Fitting a Nanobody to a Greasy Site Ringed by Acids

A surface that mixes hydrocarbon with charge poses two problems at once. A binder must shield the nonpolar patches from water while giving a partner to any polar group it covers. The PRD domain-containing protein from Sebaldella presents such a site, largely helical, with phenylalanines, leucines and valines lying among glutamates and histidines. Our binder is a nanobody. Every complex described here is a model, and every binding outcome is a prediction drawn from those models, not a measurement.

Target sequence: MEQNFLEDVRQHLGLSEADFSKYTENAAEVEKILEENNVIFTYEFKLVFYSHIVSFCQRLEAKEKLNVTNSGFEEEVSKEAYGISSKIITMLSEKYGTEADDLEIILAAIQIQLALEFQNQ

Starting nanobody: QVQLQESGGGLVQAGGSLRLSCAASGSLPFFFAAGWYRQAPGKEREFVAAIRRSGRTNYADSVKGRFTISRDNAKNTVYLQMNSLKPEDTAVYYCAVDLGYEDLFRYWGQGTQVTVSS

Modelled complex:
């Protein structure tokens, strides 16, 4: 995992190095799943995706759920993107003793969907 | 780095129409959403319209039925068709794009002035 990219994620989220360091292993495990499923992000998409992933881990730690109203986000994702996202969200949720939440799967899948579309151009 | 350039602003009489354009340097299919915001002197910037990658649109109540947002992915351009313009529509109009569903990764254009005279 590139150190440049993680430092940019940390700075974007406004987290201290100490607070961020506990997410670096989670990020590495997520990257492995993305690689196994041939998801390739542009640098900007990588920042968006991993900023979302760290925020999700913070919600898992706090035992909080998103307070996002359903606005048709499922229309933005394919079955393929949903499936890859499901692997990631389930893996992270289980690390924190929580069941995977469908809204979280859909939201993470948005960025995966955009990456898959860019790759096929 | 995403760069946005607005055009099409200007002076128009009430009841008239203008079409704003926003050219993006990155490919629009990368973006979850693109939209228009406006700011009148002494006021906060307010939402006008947005269009998602899927084509789903959303509008501020004050512009519904008068404004139409659209996109042309081949030209990497977002449009705002503004009809039945009113003096209260006078503002600087800004194009924005969001890389994800949250606005944490939002990029802004420089803005274009729209002035509606009575």

Residues are numbered sequentially along each chain, not by an antibody scheme. Substitutions always belong to the nanobody, and each mutant is compared with the parent sequence, meaning the best design so far.

With F32A, computed binding goes down sharply. In CDR1, the F32 ring lies against target F73, E76 and I110. The alanine mutant has no reliable docked position, which suggests that a methyl group leaves too much of this patch unfilled.

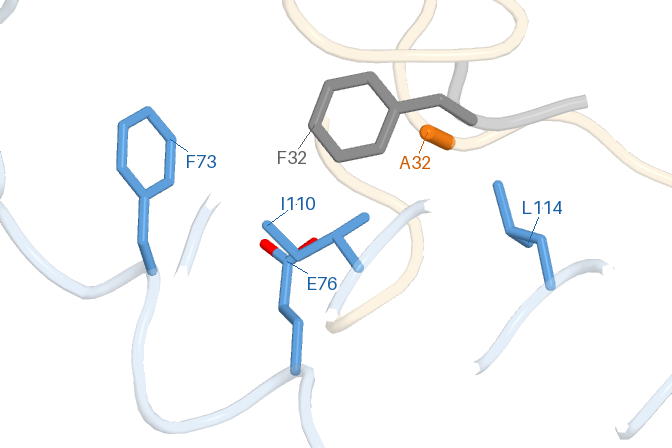
F32A beside target F73, E76, I110 and L114, with the old side chain gray, the new one orange and target residues blue. Only one of the repeated predictions is pictured each time, with dashes for its possible hydrogen bonds; the discussion ignores those that don't recur across predictions.

The predicted effect of L99H is strongly negative. This CDR3 leucine touches target E44, F45 and V48, and its backbone hydrogen-bonds to target Q111. With histidine the model cannot settle on a complex, perhaps because a flat, polar ring suits this greasy spot poorly.

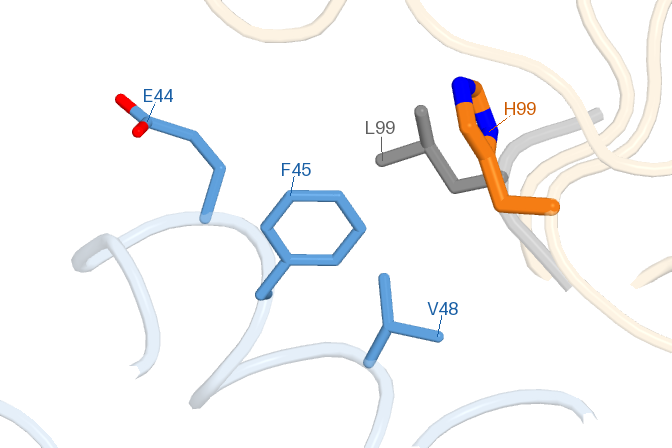
L99H with target E44, F45 and V48.

S54G is expected to hurt. In CDR2, serine hydrogen-bonds to target E76 through both side chain and backbone, whereas glycine only grazes it. Contacts shift elsewhere too, with binder F32 and R52 no longer resting against E76. The serine probably helps seat the loop on this glutamate.

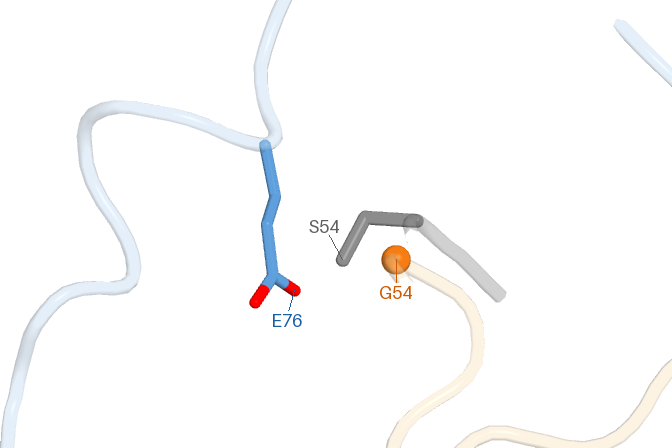
S54G next to target E76.

For Y101W, computed binding goes up. The CDR3 tyrosine meets target H52, F73 and L107. Tryptophan keeps H52 and L107 and extends to L66, V68 and I110, so its larger ring likely fills this hydrophobic pocket better. W101 enters the parent sequence.

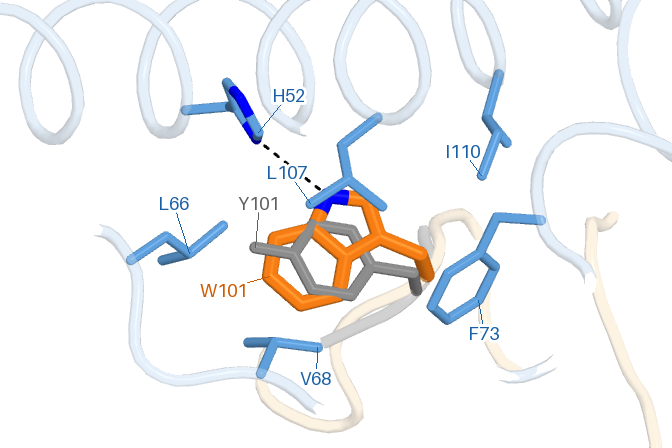
Y101W among target H52, L66, V68, F73, L107 and I110.

F30I leaves predicted binding essentially unchanged. Either side chain at this CDR1 position lies against target E117, F118 and Q121, so aromaticity seems unnecessary. The parent keeps F30.

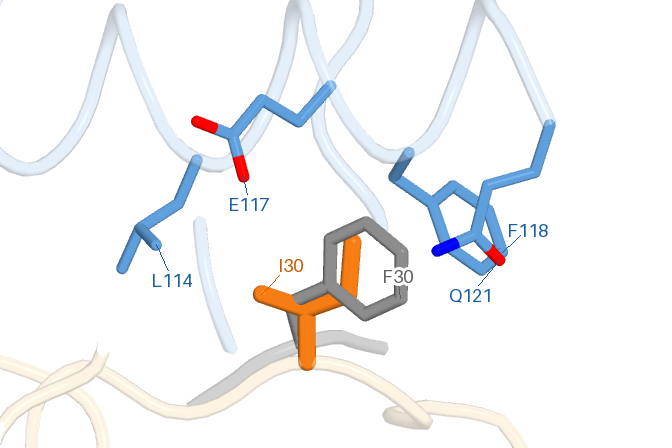
F30I with target L114, E117, F118 and Q121.

The combination S54Y/G100L/W101L/L104Q is expected to hurt badly, and it yields no dependable complex. It removes the serine bonded to target E76, adds bulk where glycine skims target V48 and Q111, shrinks the pocket-filling tryptophan and replaces the leucine on target H12. We cannot assign the damage to any one substitution.

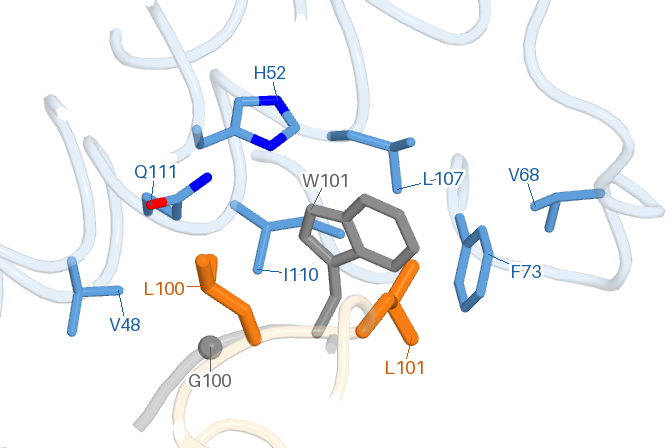
W101L and G100L near target V48, H52, V68, F73, L107, I110 and Q111.

With R52K, the predicted effect is large and negative. This CDR2 arginine hydrogen-bonds to target S71, lies against F73 and E76, and forms a salt bridge with E76. Lysine retains only a nonbonded contact with E76. Positive charge alone is apparently no replacement for the broad, flat guanidinium group.

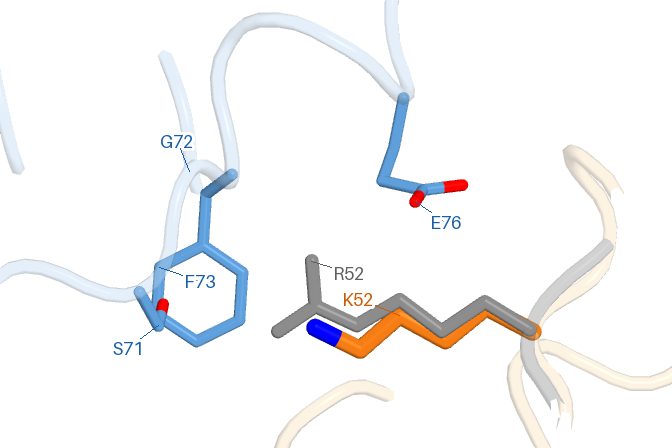
R52K with target S71, G72, F73 and E76.

R52P sends computed binding far down, and the binder's placement becomes uncertain. Proline can offer neither arginine's hydrogen bonds nor its reach, and it may also distort the loop.

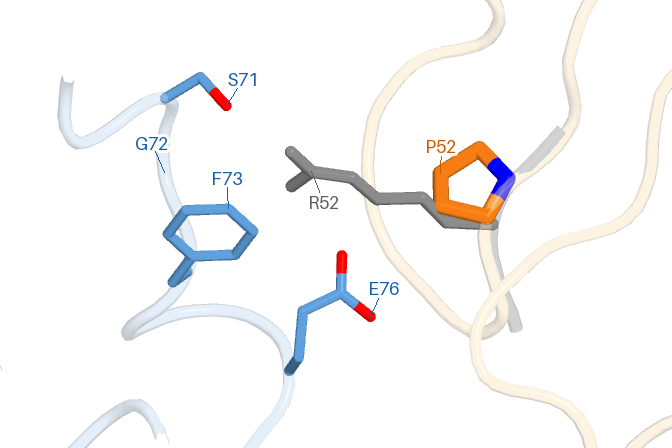
R52P, overlaid on the parent's pose, with target S71, G72, F73 and E76.

L104D is expected to help. The CDR3 leucine simply rests on target H12, while aspartate keeps that contact and adds a hydrogen bond. A carboxylate is a natural partner for histidine, which plausibly outweighs the hydrogen bonds that binder R52 and R56 lose at target S71. The parent now carries D104.

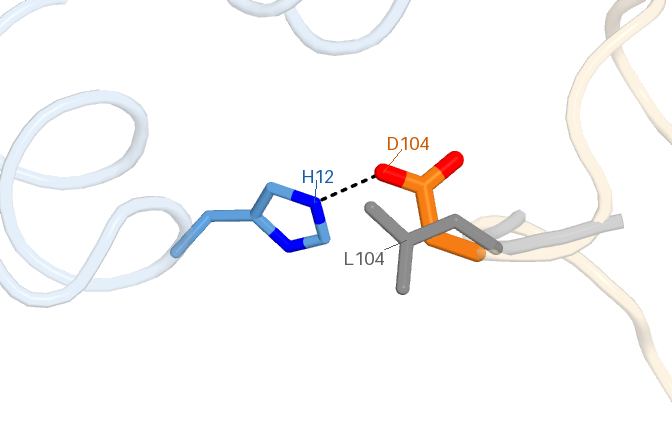
L104D beside target H12.

The predicted effect of S54R is neutral. Arginine gives up serine's hydrogen bonds to target E76, though it still touches that residue, and forms a salt bridge with target E117. Meanwhile binder R53 loses its hold on E76. The gains and losses appear to cancel, and S54 stays.

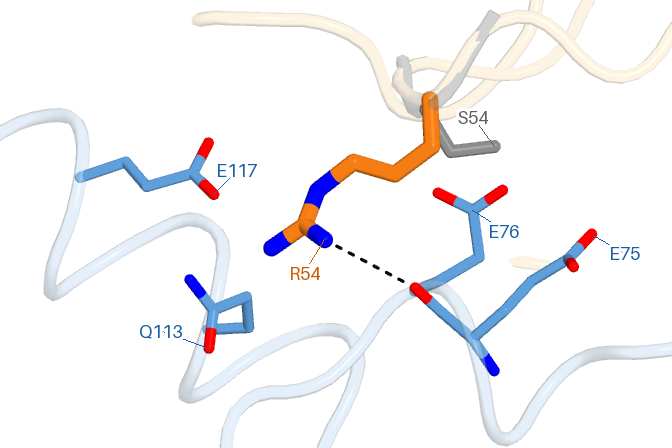
S54R with target E75, E76, Q113 and E117.

F30I, now in the D104 background, again makes no real difference to computed binding. Isoleucine meets the same target residues as phenylalanine, E117, F118 and Q121, and is not adopted.

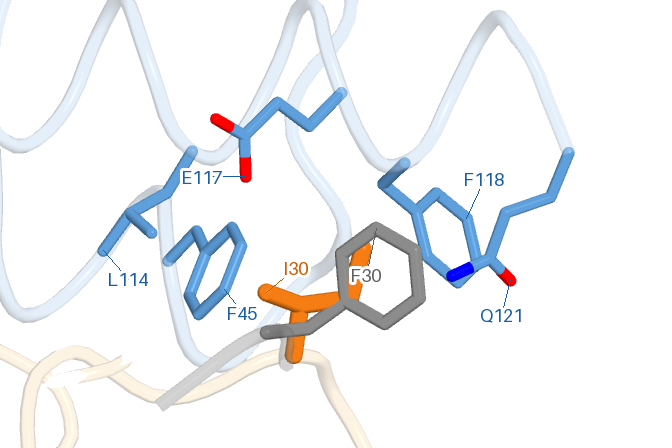
F30I among target F45, L114, E117, F118 and Q121.

For F32E/R53N/R56Y/W101Y, computed binding drops steeply and no trustworthy pose emerges. The mutant puts an acid near target E76 and I110, removes the salt bridges from binder R53 to E76 and E117 and from binder R56 to E75, and undoes the tryptophan. Worse charge matching is a reasonable suspect, but no single cause is isolated.

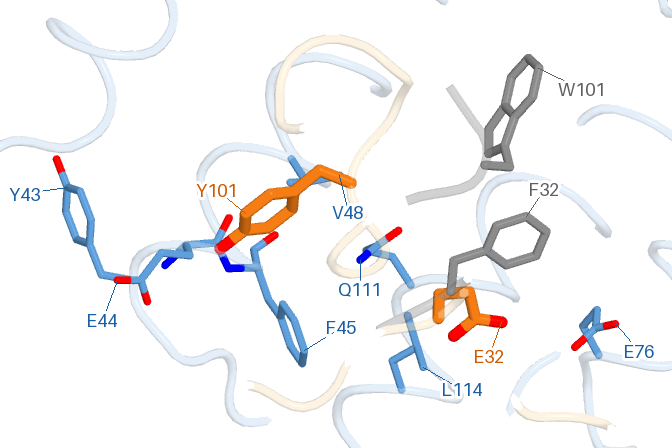
W101Y and F32E, overlaid on the parent's pose, with target Y43, E44, F45, V48, E76, Q111 and L114.

L28D has a positive predicted effect. This CDR1 leucine has no consistent partner, whereas aspartate hydrogen-bonds to target T42 and the backbone of target E44. Binder Y107 also gains a hydrogen bond to E44, and W101 gains one to target H52. These bonds seem to compensate for bringing two acids, D28 and E44, close together. D28 joins the parent sequence.

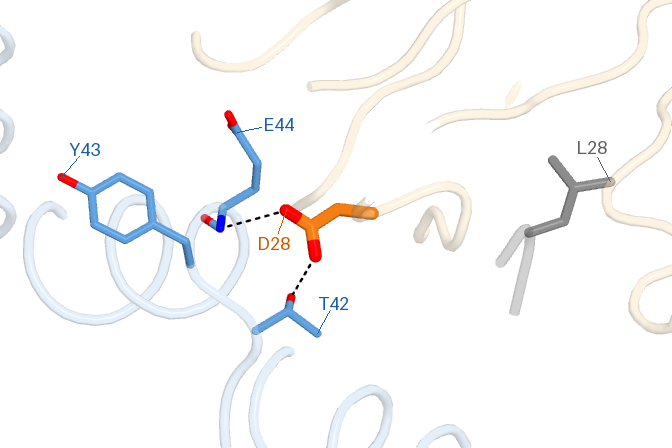
L28D with target T42, Y43 and E44, the old binder overlaid on the new pose.

F32L is expected to hurt. Leucine leaves the phenylalanine's partners, target F73, E76 and I110, and touches L114 instead, while binder L99 loses target V48. Taken with alanine, this suggests that the patch needs the size and shape of the ring, not merely a nonpolar group.

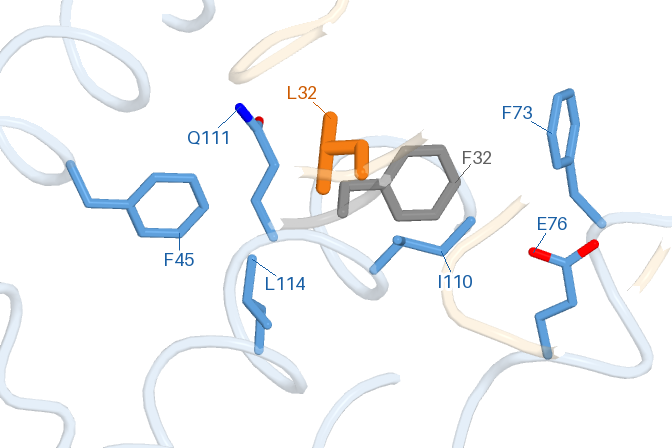
F32L with target F45, F73, E76, I110, Q111 and L114.

With F30I/A33Y/A34G/S54R, computed binding goes up. I30 keeps target F45 and F118 and trades Q121 for L114. R54 lies against target E76 and preserves the backbone hydrogen bond. In CDR1, Y33 just brushes target F73, and G34 makes no lasting contact. F30I and S54R were each neutral in earlier parents, and the contacts do not clearly explain the gain. All four substitutions are carried forward together.

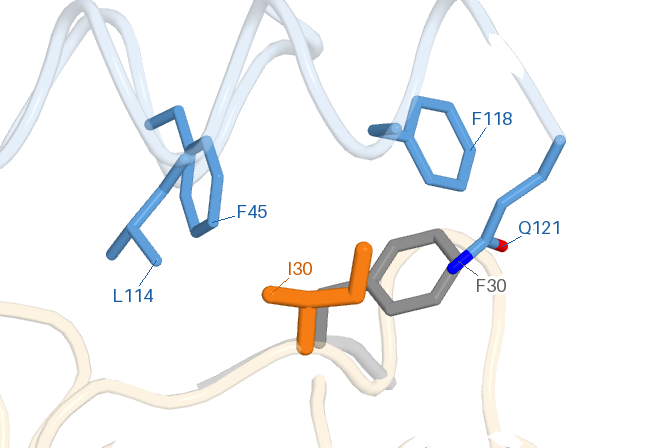
F30I with target F45, L114, F118 and Q121.

The predicted effect of S27T/R52L/R54K/R56N is negative. L52 still covers target F73 and E76 but loses the hydrogen bond to the S71 backbone, and N56 gives up the salt bridge with target E75. K54 behaves much like arginine, while T27 loses a marginal contact with target F118. The missing polar bonds may be responsible, though these changes cannot be separated.

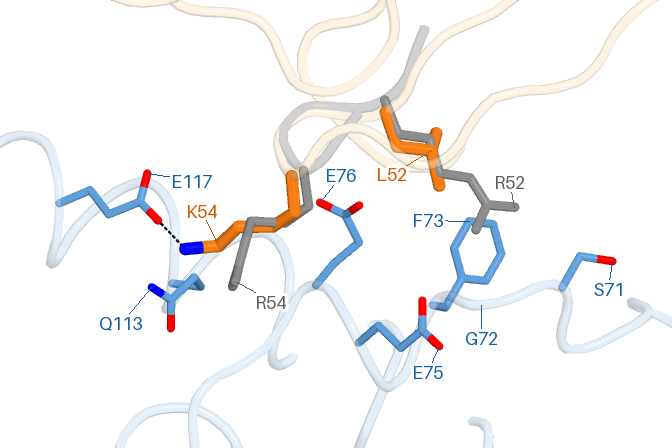
R54K and R52L with target S71, G72, F73, E75, E76, Q113 and E117.

The best design is therefore the standing parent, L28D/F30I/A33Y/A34G/S54R/Y101W/L104D. It has a confidently modeled interface and is predicted to bind far better than the starting nanobody.

Final nanobody: QVQLQESGGGLVQAGGSLRLSCAASGSDPIFFYGGWYRQAPGKEREFVAAIRRRGRTNYADSVKGRFTISRDNAKNTVYLQMNSLKPEDTAVYYCAVDLGWEDDFRYWGQGTQVTVSS

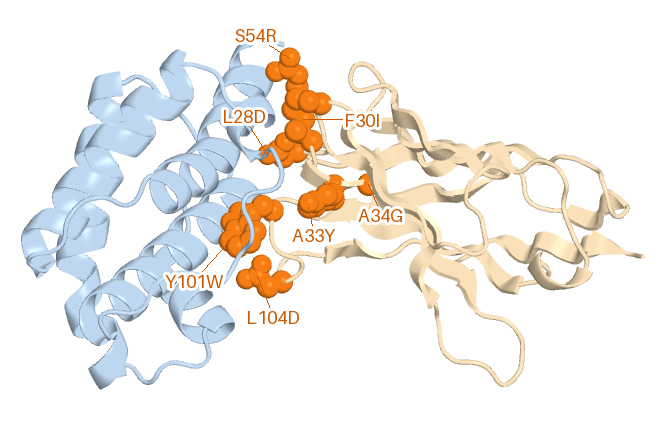
The final complex, with the target pale blue, the binder pale orange and side chains that differ from the start as orange spheres.

For this target, the predictions favor an aromatic core with well-placed polar partners around it. The core uses tryptophan at binder position 101, in the pocket of target H52, L66, V68, F73, L107 and I110, along with phenylalanine at 32 and leucine at 99. Binder F105 covers target H12, L47, V48 and S51, although it was never varied. Position 30 accepts either phenylalanine or isoleucine against target F118.

At the rim, the models favor arginine at binder position 52, reaching target S71, F73 and E76, and they retain the arginines at 53 and 56 that pair with target E117 and E75. Serine or arginine at 54 keeps contact with E76. Despite the site's acidity, aspartate is favored at 28 and 104, where it finds hydrogen-bond partners in target T42 and H12. The predictions argue against shrinking F32, placing histidine at 99 or glycine at 54, and replacing R52, even with lysine.